User: The target is a bacterial AsnC family transcriptional regulator.

Target sequence: MEKILKILEENARISLEDIATMVESTPEEVAKQIDAYQQAHVINGYKALIDWDKAGADRVQAIIELRVSPKRDCGFDEVAANIARFDEVDSVMLMSGGYDLSLVMSGKSFQDIALFVAKRLSPLDDVLSTATHFVLRTYKKDGVLYGLEPTDERELL

Starting minibinder: GPDEQNEAAVRAFFDVVLARIAEHAAAGETEFPLVMYIRKTGDRVRIDVYAKFPGQPELHFRQDYRQ

Here is the predicted structure of the unmutated complex.
Amino acid sequence: MEKILKILEENARISLEDIATMVESTPEEVAKQIDAYQQAHVINGYKALIDWDKAGADRVQAIIELRVSPKRDCGFDEVAANIARFDEVDSVMLMSGGYDLSLVMSGKSFQDIALFVAKRLSPLDDVLSTATHFVLRTYKKDGVLYGLEPTDERELL
Amino acid sequence: GPDEQNEAAVRAFFDVVLARIAEHAAAGETEFPLVMYIRKTGDRVRIDVYAKFPGQPELHFRQDYRQ
């Protein structure tokens, strides 16, 4: 049954009929299983993988290292949940060392990111310090190449 | 006010940094270390931004303010 998850991870626009053939089931049973995965939050959503530079939008990203003061009862979870509420924050991850939380965030400019960190993120009582690393270019993310021409047979070598 | 002056100073510094990045990108591939640190001590906040462009001294911006 995790075969359905692996298939969707590779192509979320595949038809129920094709999935059913691949897992030797019926489209009705595949639909039921996918619905069960969604209700259980095993599947948390579907997203297009977009190259915003090619779409012509002003969008930049930064990776932010946080040192935080965890609460005794919940460790880092309460701080992480509060930070995750910011729409500007694309991800929040607990790190194994060096610093506590790793964030990825987006904005219209490096200045907007810098000001968000200074005025919205850093003032949180539990945030002790930040280190913001600005993304100059994304080459690959989530297994997908970005910003490169489709020249895989001629230019990558 | 002071908050608006701090915002203007940050924006002005990043305008300089972005212009430098554009110059180096047009001239070819170069490494552009760019990092911002924010540290809090009591009610005081310190921002440090470091940018290093090839063949040039490191650029450093520092701003101190109160929360």

Reply: Every structure and outcome here is a computed prediction, with no experiment to confirm it.

User: Does binding survive Q5F, V16A and I21K intact?

Reply: The binder's Gln5, in a loop, and Val16, in helix 1, make no steady target contact, while Ile21 grazes target Phe110 and Leu136. Predicted binding survives and improves greatly, making this the baseline. Phe5 now rests against target Leu115, Ala118 and Lys119, while Lys21 only grazes Leu136. The added nonpolar contact probably outweighs losses elsewhere, including binder Tyr65's hydrogen bond, though the trial isolates no substitution.

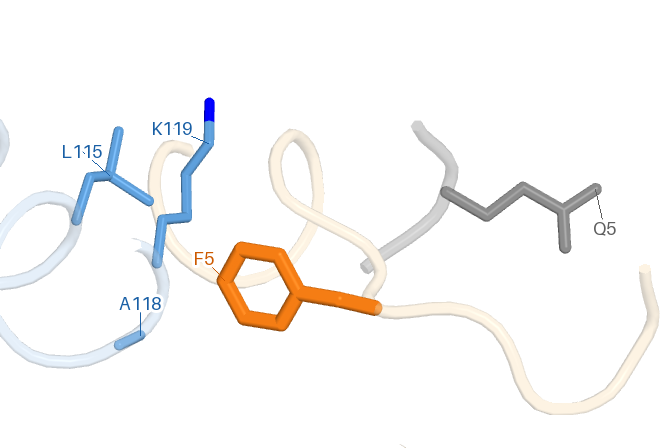
Q5F by target Leu115, Ala118 and Lys119, with the old binder overlaid on the new pose: old side chain gray, new orange, target residues blue. Here and below, any dashes link polar atoms that lie close in one sampled model; the text counts only contacts that most of the models share.

User: Do G1N, L18N and I47M make this binder stickier?

Reply: Gly1 has no steady partner, helix residue Leu18 lies against target Phe110, and Ile47 in strand 2 brushes target Ala118. The variant is predicted to be stickier and becomes the baseline. None of the new residues holds a steady contact in this model, so the contacts don't explain the gain.

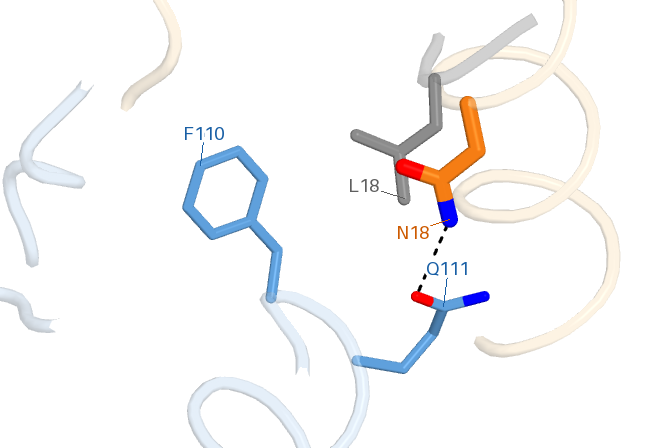
L18N beside target Phe110 and Gln111.

User: How do R11W, F14N and F32W alter recognition of the target?

Reply: In helix 1, Arg11 touches target Leu115, and Phe14 nestles among target Phe110, Gln111, Ala114 and Phe134. Loop residue Phe32 meets target Leu136. Predicted recognition worsens sharply. Trp11 shifts to Gln111, Trp32 hardly reaches Leu136, and Asn14 loses Ala114 and Phe134. A small amide probably cannot fill the ring's place.

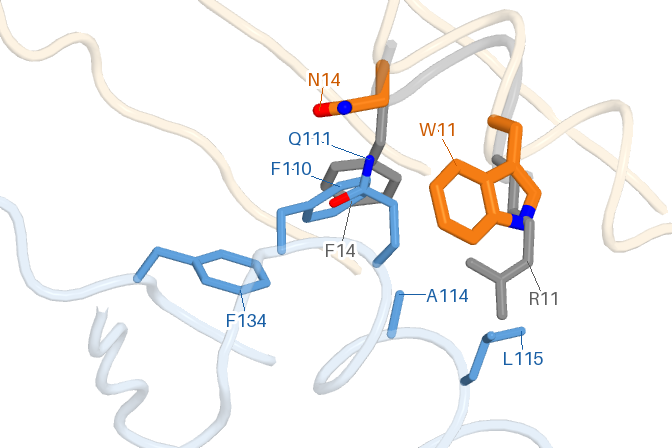
F14N and R11W with target Phe110, Gln111, Ala114, Leu115 and Phe134.

User: Sort F14H with F32Y: stronger binder, weaker binder, or no change?

Reply: Binder Phe14 starts in that same largely nonpolar patch, and Phe32 on target Leu136. The prediction is a much weaker binder. His14 hydrogen-bonds to the target's Gln111 backbone but loses Ala114 and Phe134, while Tyr32 only skims Leu136. One polar bond seems poor compensation for the lost packing.

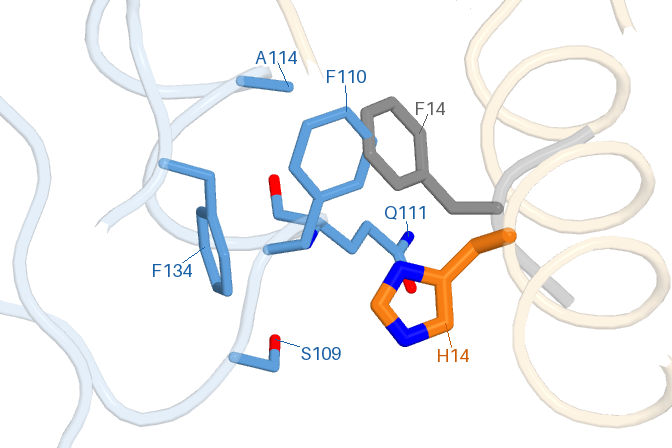
F14H among target Phe110, Gln111, Ala114 and Phe134.

User: Does binding survive F14Y, N18F and F32Y intact?

Reply: Both binder phenylalanines sit as before, and Asn18 has no steady partner. Predicted binding weakens greatly. Yet Tyr14 and Tyr32 keep the old partners, and Phe18 adds target Phe110 and Gln111, so the contacts leave the loss unexplained. Burying a tyrosine hydroxyl is one possible cost.

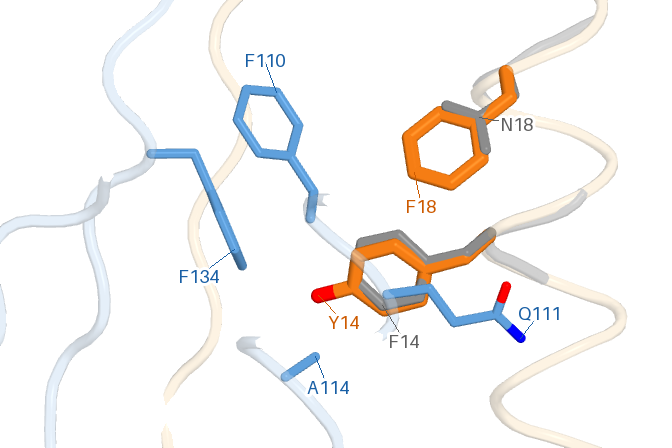
F14Y and N18F with target Phe110, Gln111, Ala114 and Phe134.

User: Do Y37W, Y65W and Q67V make the binder stickier?

Reply: Tyr37 in strand 1 lies on target Ala131, Tyr65 in strand 3 brushes target Ala118, and loop residue Gln67 meets target Pro123. The modelled binder is less sticky. The tryptophans find no new partners, Val67 leaves Pro123, and binder Ile38 loses target Ser122. Looser packing along that target loop may be responsible.

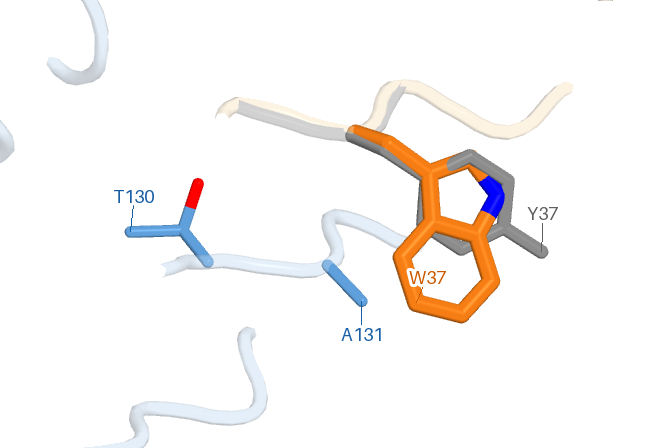
Y37W beside target Thr130 and Ala131.

User: How do F14Y, L34K and M36V alter recognition?

Reply: Like Phe14, binder Leu34 touches target Phe110 and Phe134. Its strand 1 neighbour Met36 covers target Ala114, Val117, Thr132 and Phe134. Computed recognition becomes far worse. Tyr14 loses Phe134, Lys34 makes only glancing contacts, and Val36 keeps just Phe134 and the backbone hydrogen bond to Thr132. Adding charge and shortening a side chain probably disrupts this hydrophobic cluster.

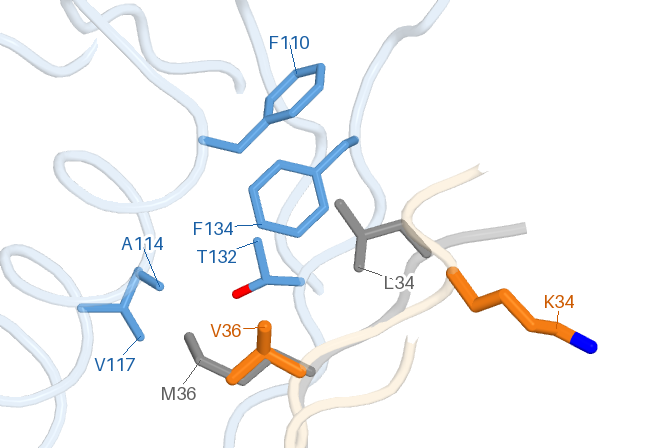
M36V and L34K with target Phe110, Ala114, Val117, Thr132 and Phe134.

User: Where does R11W with K40F belong: stronger, weaker or unchanged?

Reply: Arg11 leans on target Leu115, while Lys40 in strand 1 hydrogen-bonds to the target backbone at Ser122, Leu124 and Val127. The binder is predicted to be weaker. Trp11 adds target Gln111, and Phe40 touches Ser122, but those three bonds vanish. That is the likely cost, since a phenyl ring cannot donate them.

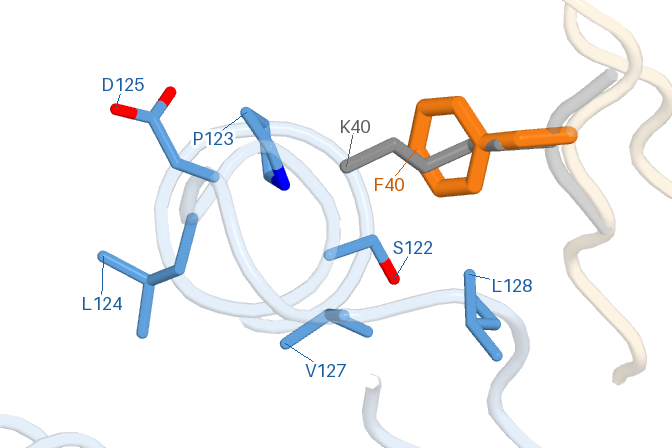
K40F by the target loop around Ser122, Leu124 and Val127.

User: Does binding come through V35T and I38S intact?

Reply: In strand 1, Val35 touches target His133, and Ile38 fits against target Val117, Ala118 and Ser122. Binding is expected to weaken. Thr35 makes only faint contact, and Ser38 trades its packing for extra hydrogen bonds to target Thr130. Again, polar bonds seem not to replace nonpolar bulk.

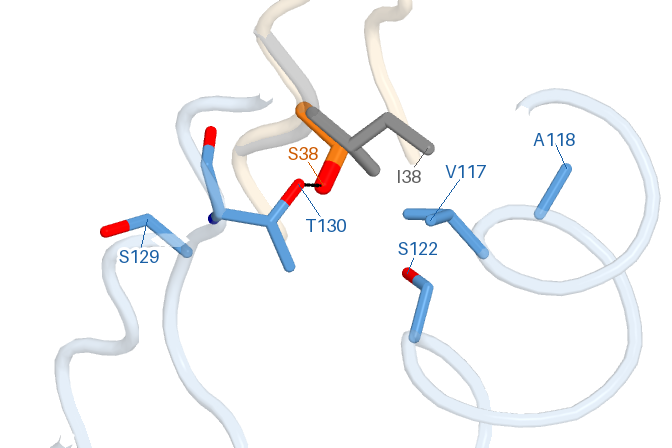
I38S with target Val117, Ala118, Ser122 and Thr130.

User: Is the binder stickier with F5W, R11E and L34Y?

Reply: Phe5 covers target Leu115, Ala118 and Lys119, Arg11 shares Leu115, and Leu34 meets target Phe110 and Phe134. The variant is predicted to be far less sticky. Trp5 and Tyr34 keep their partners, but Glu11 merely grazes target Gln111. Binder Glu7 and Val10 also leave Leu115, and Glu7's salt bridge to Lys119 breaks. Bigger rings or the reversed charge may unseat helix 1.

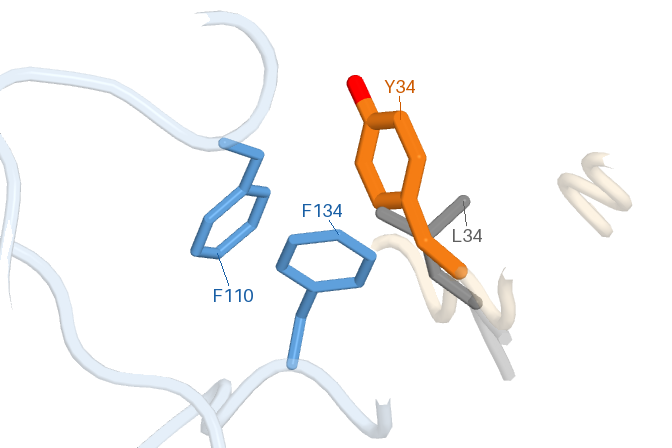
L34Y beside target Phe110 and Phe134.

User: How do P33D and Q56E alter recognition?

Reply: Neither Pro33 in strand 1 nor Gln56 in a loop steadily touches the target. Predicted recognition improves, and this becomes the baseline. Asp33 and Glu56 have no steady partners either, so direct contacts offer no explanation. A change in overall charge or strand geometry might contribute.

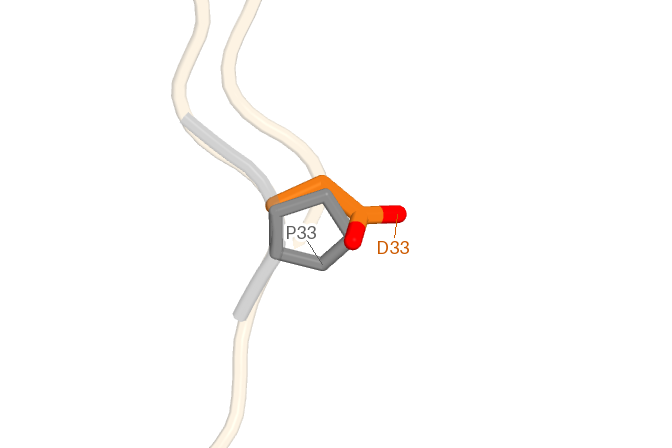
P33D, with no target residue near enough to draw.

User: Sort I38V, R39Q and K40L: stronger, weaker or no change?

Reply: Ile38 contacts target Val117, Ala118 and Ser122, Arg39 skims target Leu128 and Ser129, and Lys40 bonds to the target loop. The prediction is a weaker binder. Gln39 still only skims, and backbone pairing persists, but Val38 loses its packing. Leu40 touches Ser122 and Leu128 without the loop bonds. Shorter reach and a missing donor may both matter.

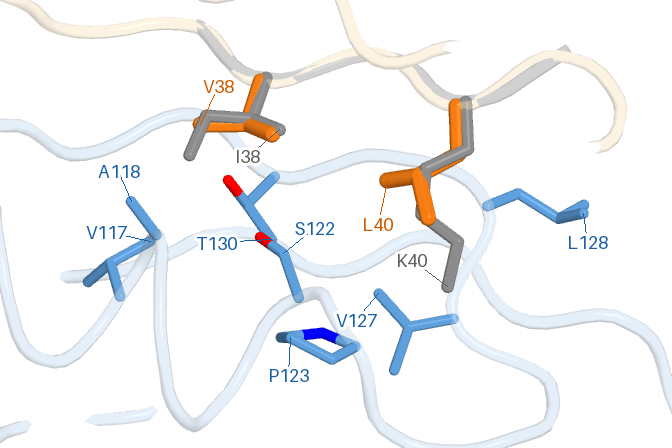
I38V and K40L with target Val117, Ala118, Ser122, Val127 and Leu128.

User: Does binding survive F14L, Y37R and Y65L intact?

Reply: Binder Phe14 fills its nonpolar patch, Tyr37 lies on target Ala131, and Tyr65 brushes target Ala118. Modelled binding falls steeply. Arg37 keeps Ala131, but Leu14 retains only target Gln111, Leu65 has no steady contact, and binder Phe5 and Gln67 lose packing too. Being hydrophobic may not be enough at position 14.

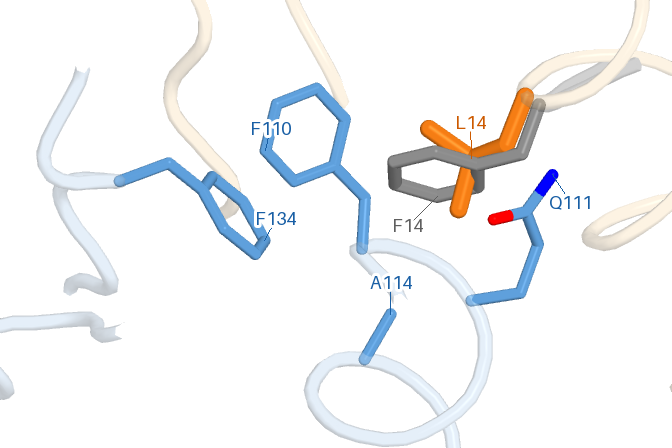
F14L among target Phe110, Gln111, Ala114 and Phe134.

User: Do M36R and K40R make the binder stickier?

Reply: Met36 rests on target Ala114, Val117 and Thr132, while Lys40 holds the target loop. The variant is computed to be much less sticky. Arg36 bonds to the Ala114 backbone but stops packing against Val117 and Thr132. Arg40 bonds to the target backbone at Leu124, Asp125 and Val127. Charge in methionine's nonpolar site looks the likelier problem.

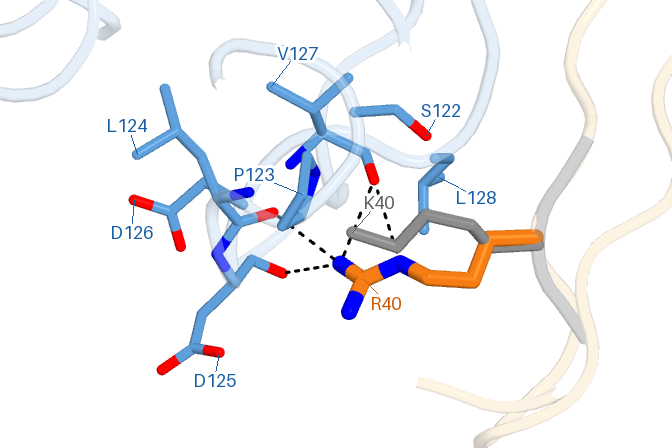
K40R beside target Ser122, Leu124, Asp125 and Val127.

User: How do L34R and M36Y change recognition?

Reply: Leu34 adjoins target Phe110 and Phe134, and Met36 covers target Ala114, Val117 and Thr132. Predicted recognition worsens greatly. Both replacements keep those partners and add hydrogen bonds, so the contacts don't account for it. Buried charge or crowding might.

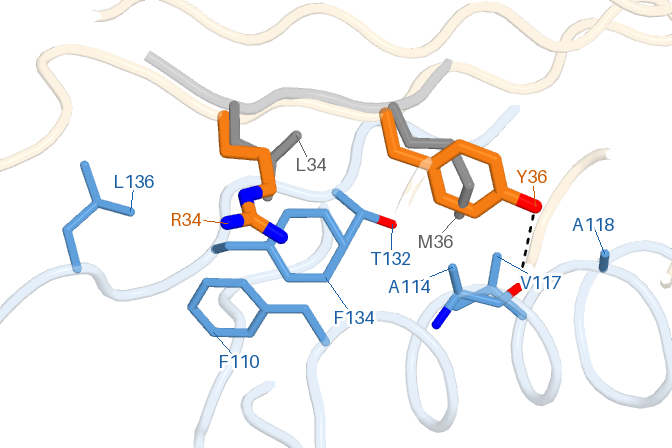
M36Y and L34R with target Phe110, Ala114, Val117, Thr132 and Phe134.

User: Which bin fits K40R with V49I: stronger, weaker or no change?

Reply: Lys40 bonds to target Ser122, Leu124 and Val127, while Val49 in strand 2 has no steady partner. Predicted binding is about the same, so the baseline stays. Arg40 keeps the Leu124 and Val127 bonds, and Ile49 gains no contact. Arginine seems an adequate donor here, which points further to M36R in the earlier trial.

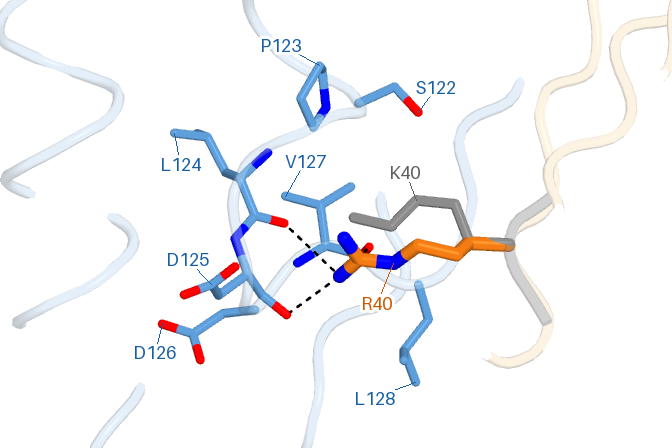
K40R by the target stretch from Ser122 to Leu128.

User: Which design is best overall?

Reply: The one carrying G1N, Q5F, V16A, L18N, I21K, P33D, I47M and Q56E. Its interface is confidently modelled, and its predicted binding is far better than the starting design's.

Final sequence: NPDEFNEAAVRAFFDAVNARKAEHAAAGETEFDLVMYIRKTGDRVRMDVYAKFPGEPELHFRQDYRQ

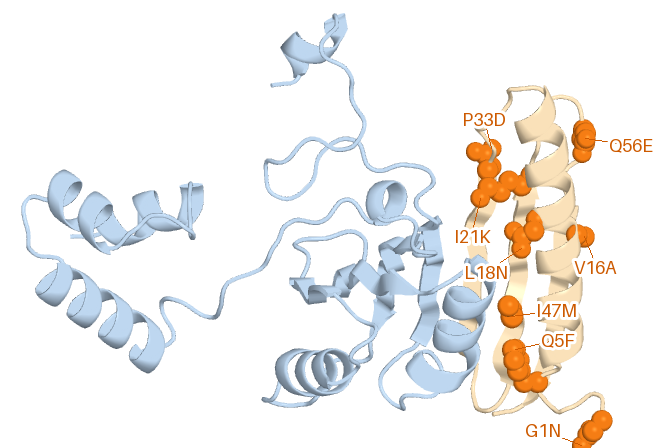
The final complex, target pale blue and binder pale orange, with side chains that differ from the start as orange spheres.

User: What does this target want from a binder?

Reply: The predictions favor a binder strand paired with the target backbone at Leu128, Thr130 and Thr132, beside closely fitted nonpolar side chains. Binder Phe14 and Leu34 cover target Phe110 and Phe134, while binder Met36 and Ile38 reach the target helix around Val117. They also favor phenylalanine at binder position 5, near Glu7's salt bridge to target Lys119, and lysine or arginine at 40 to donate hydrogen bonds to the target loop.

Because substitutions come in groups, each preference is an inference. Still, the predictions argue against replacing Phe14, putting charge or tyrosine at 34 or 36, shrinking Ile38, or making position 40 nonpolar. Above all, avoid trading snug hydrophobic packing for extra hydrogen bonds.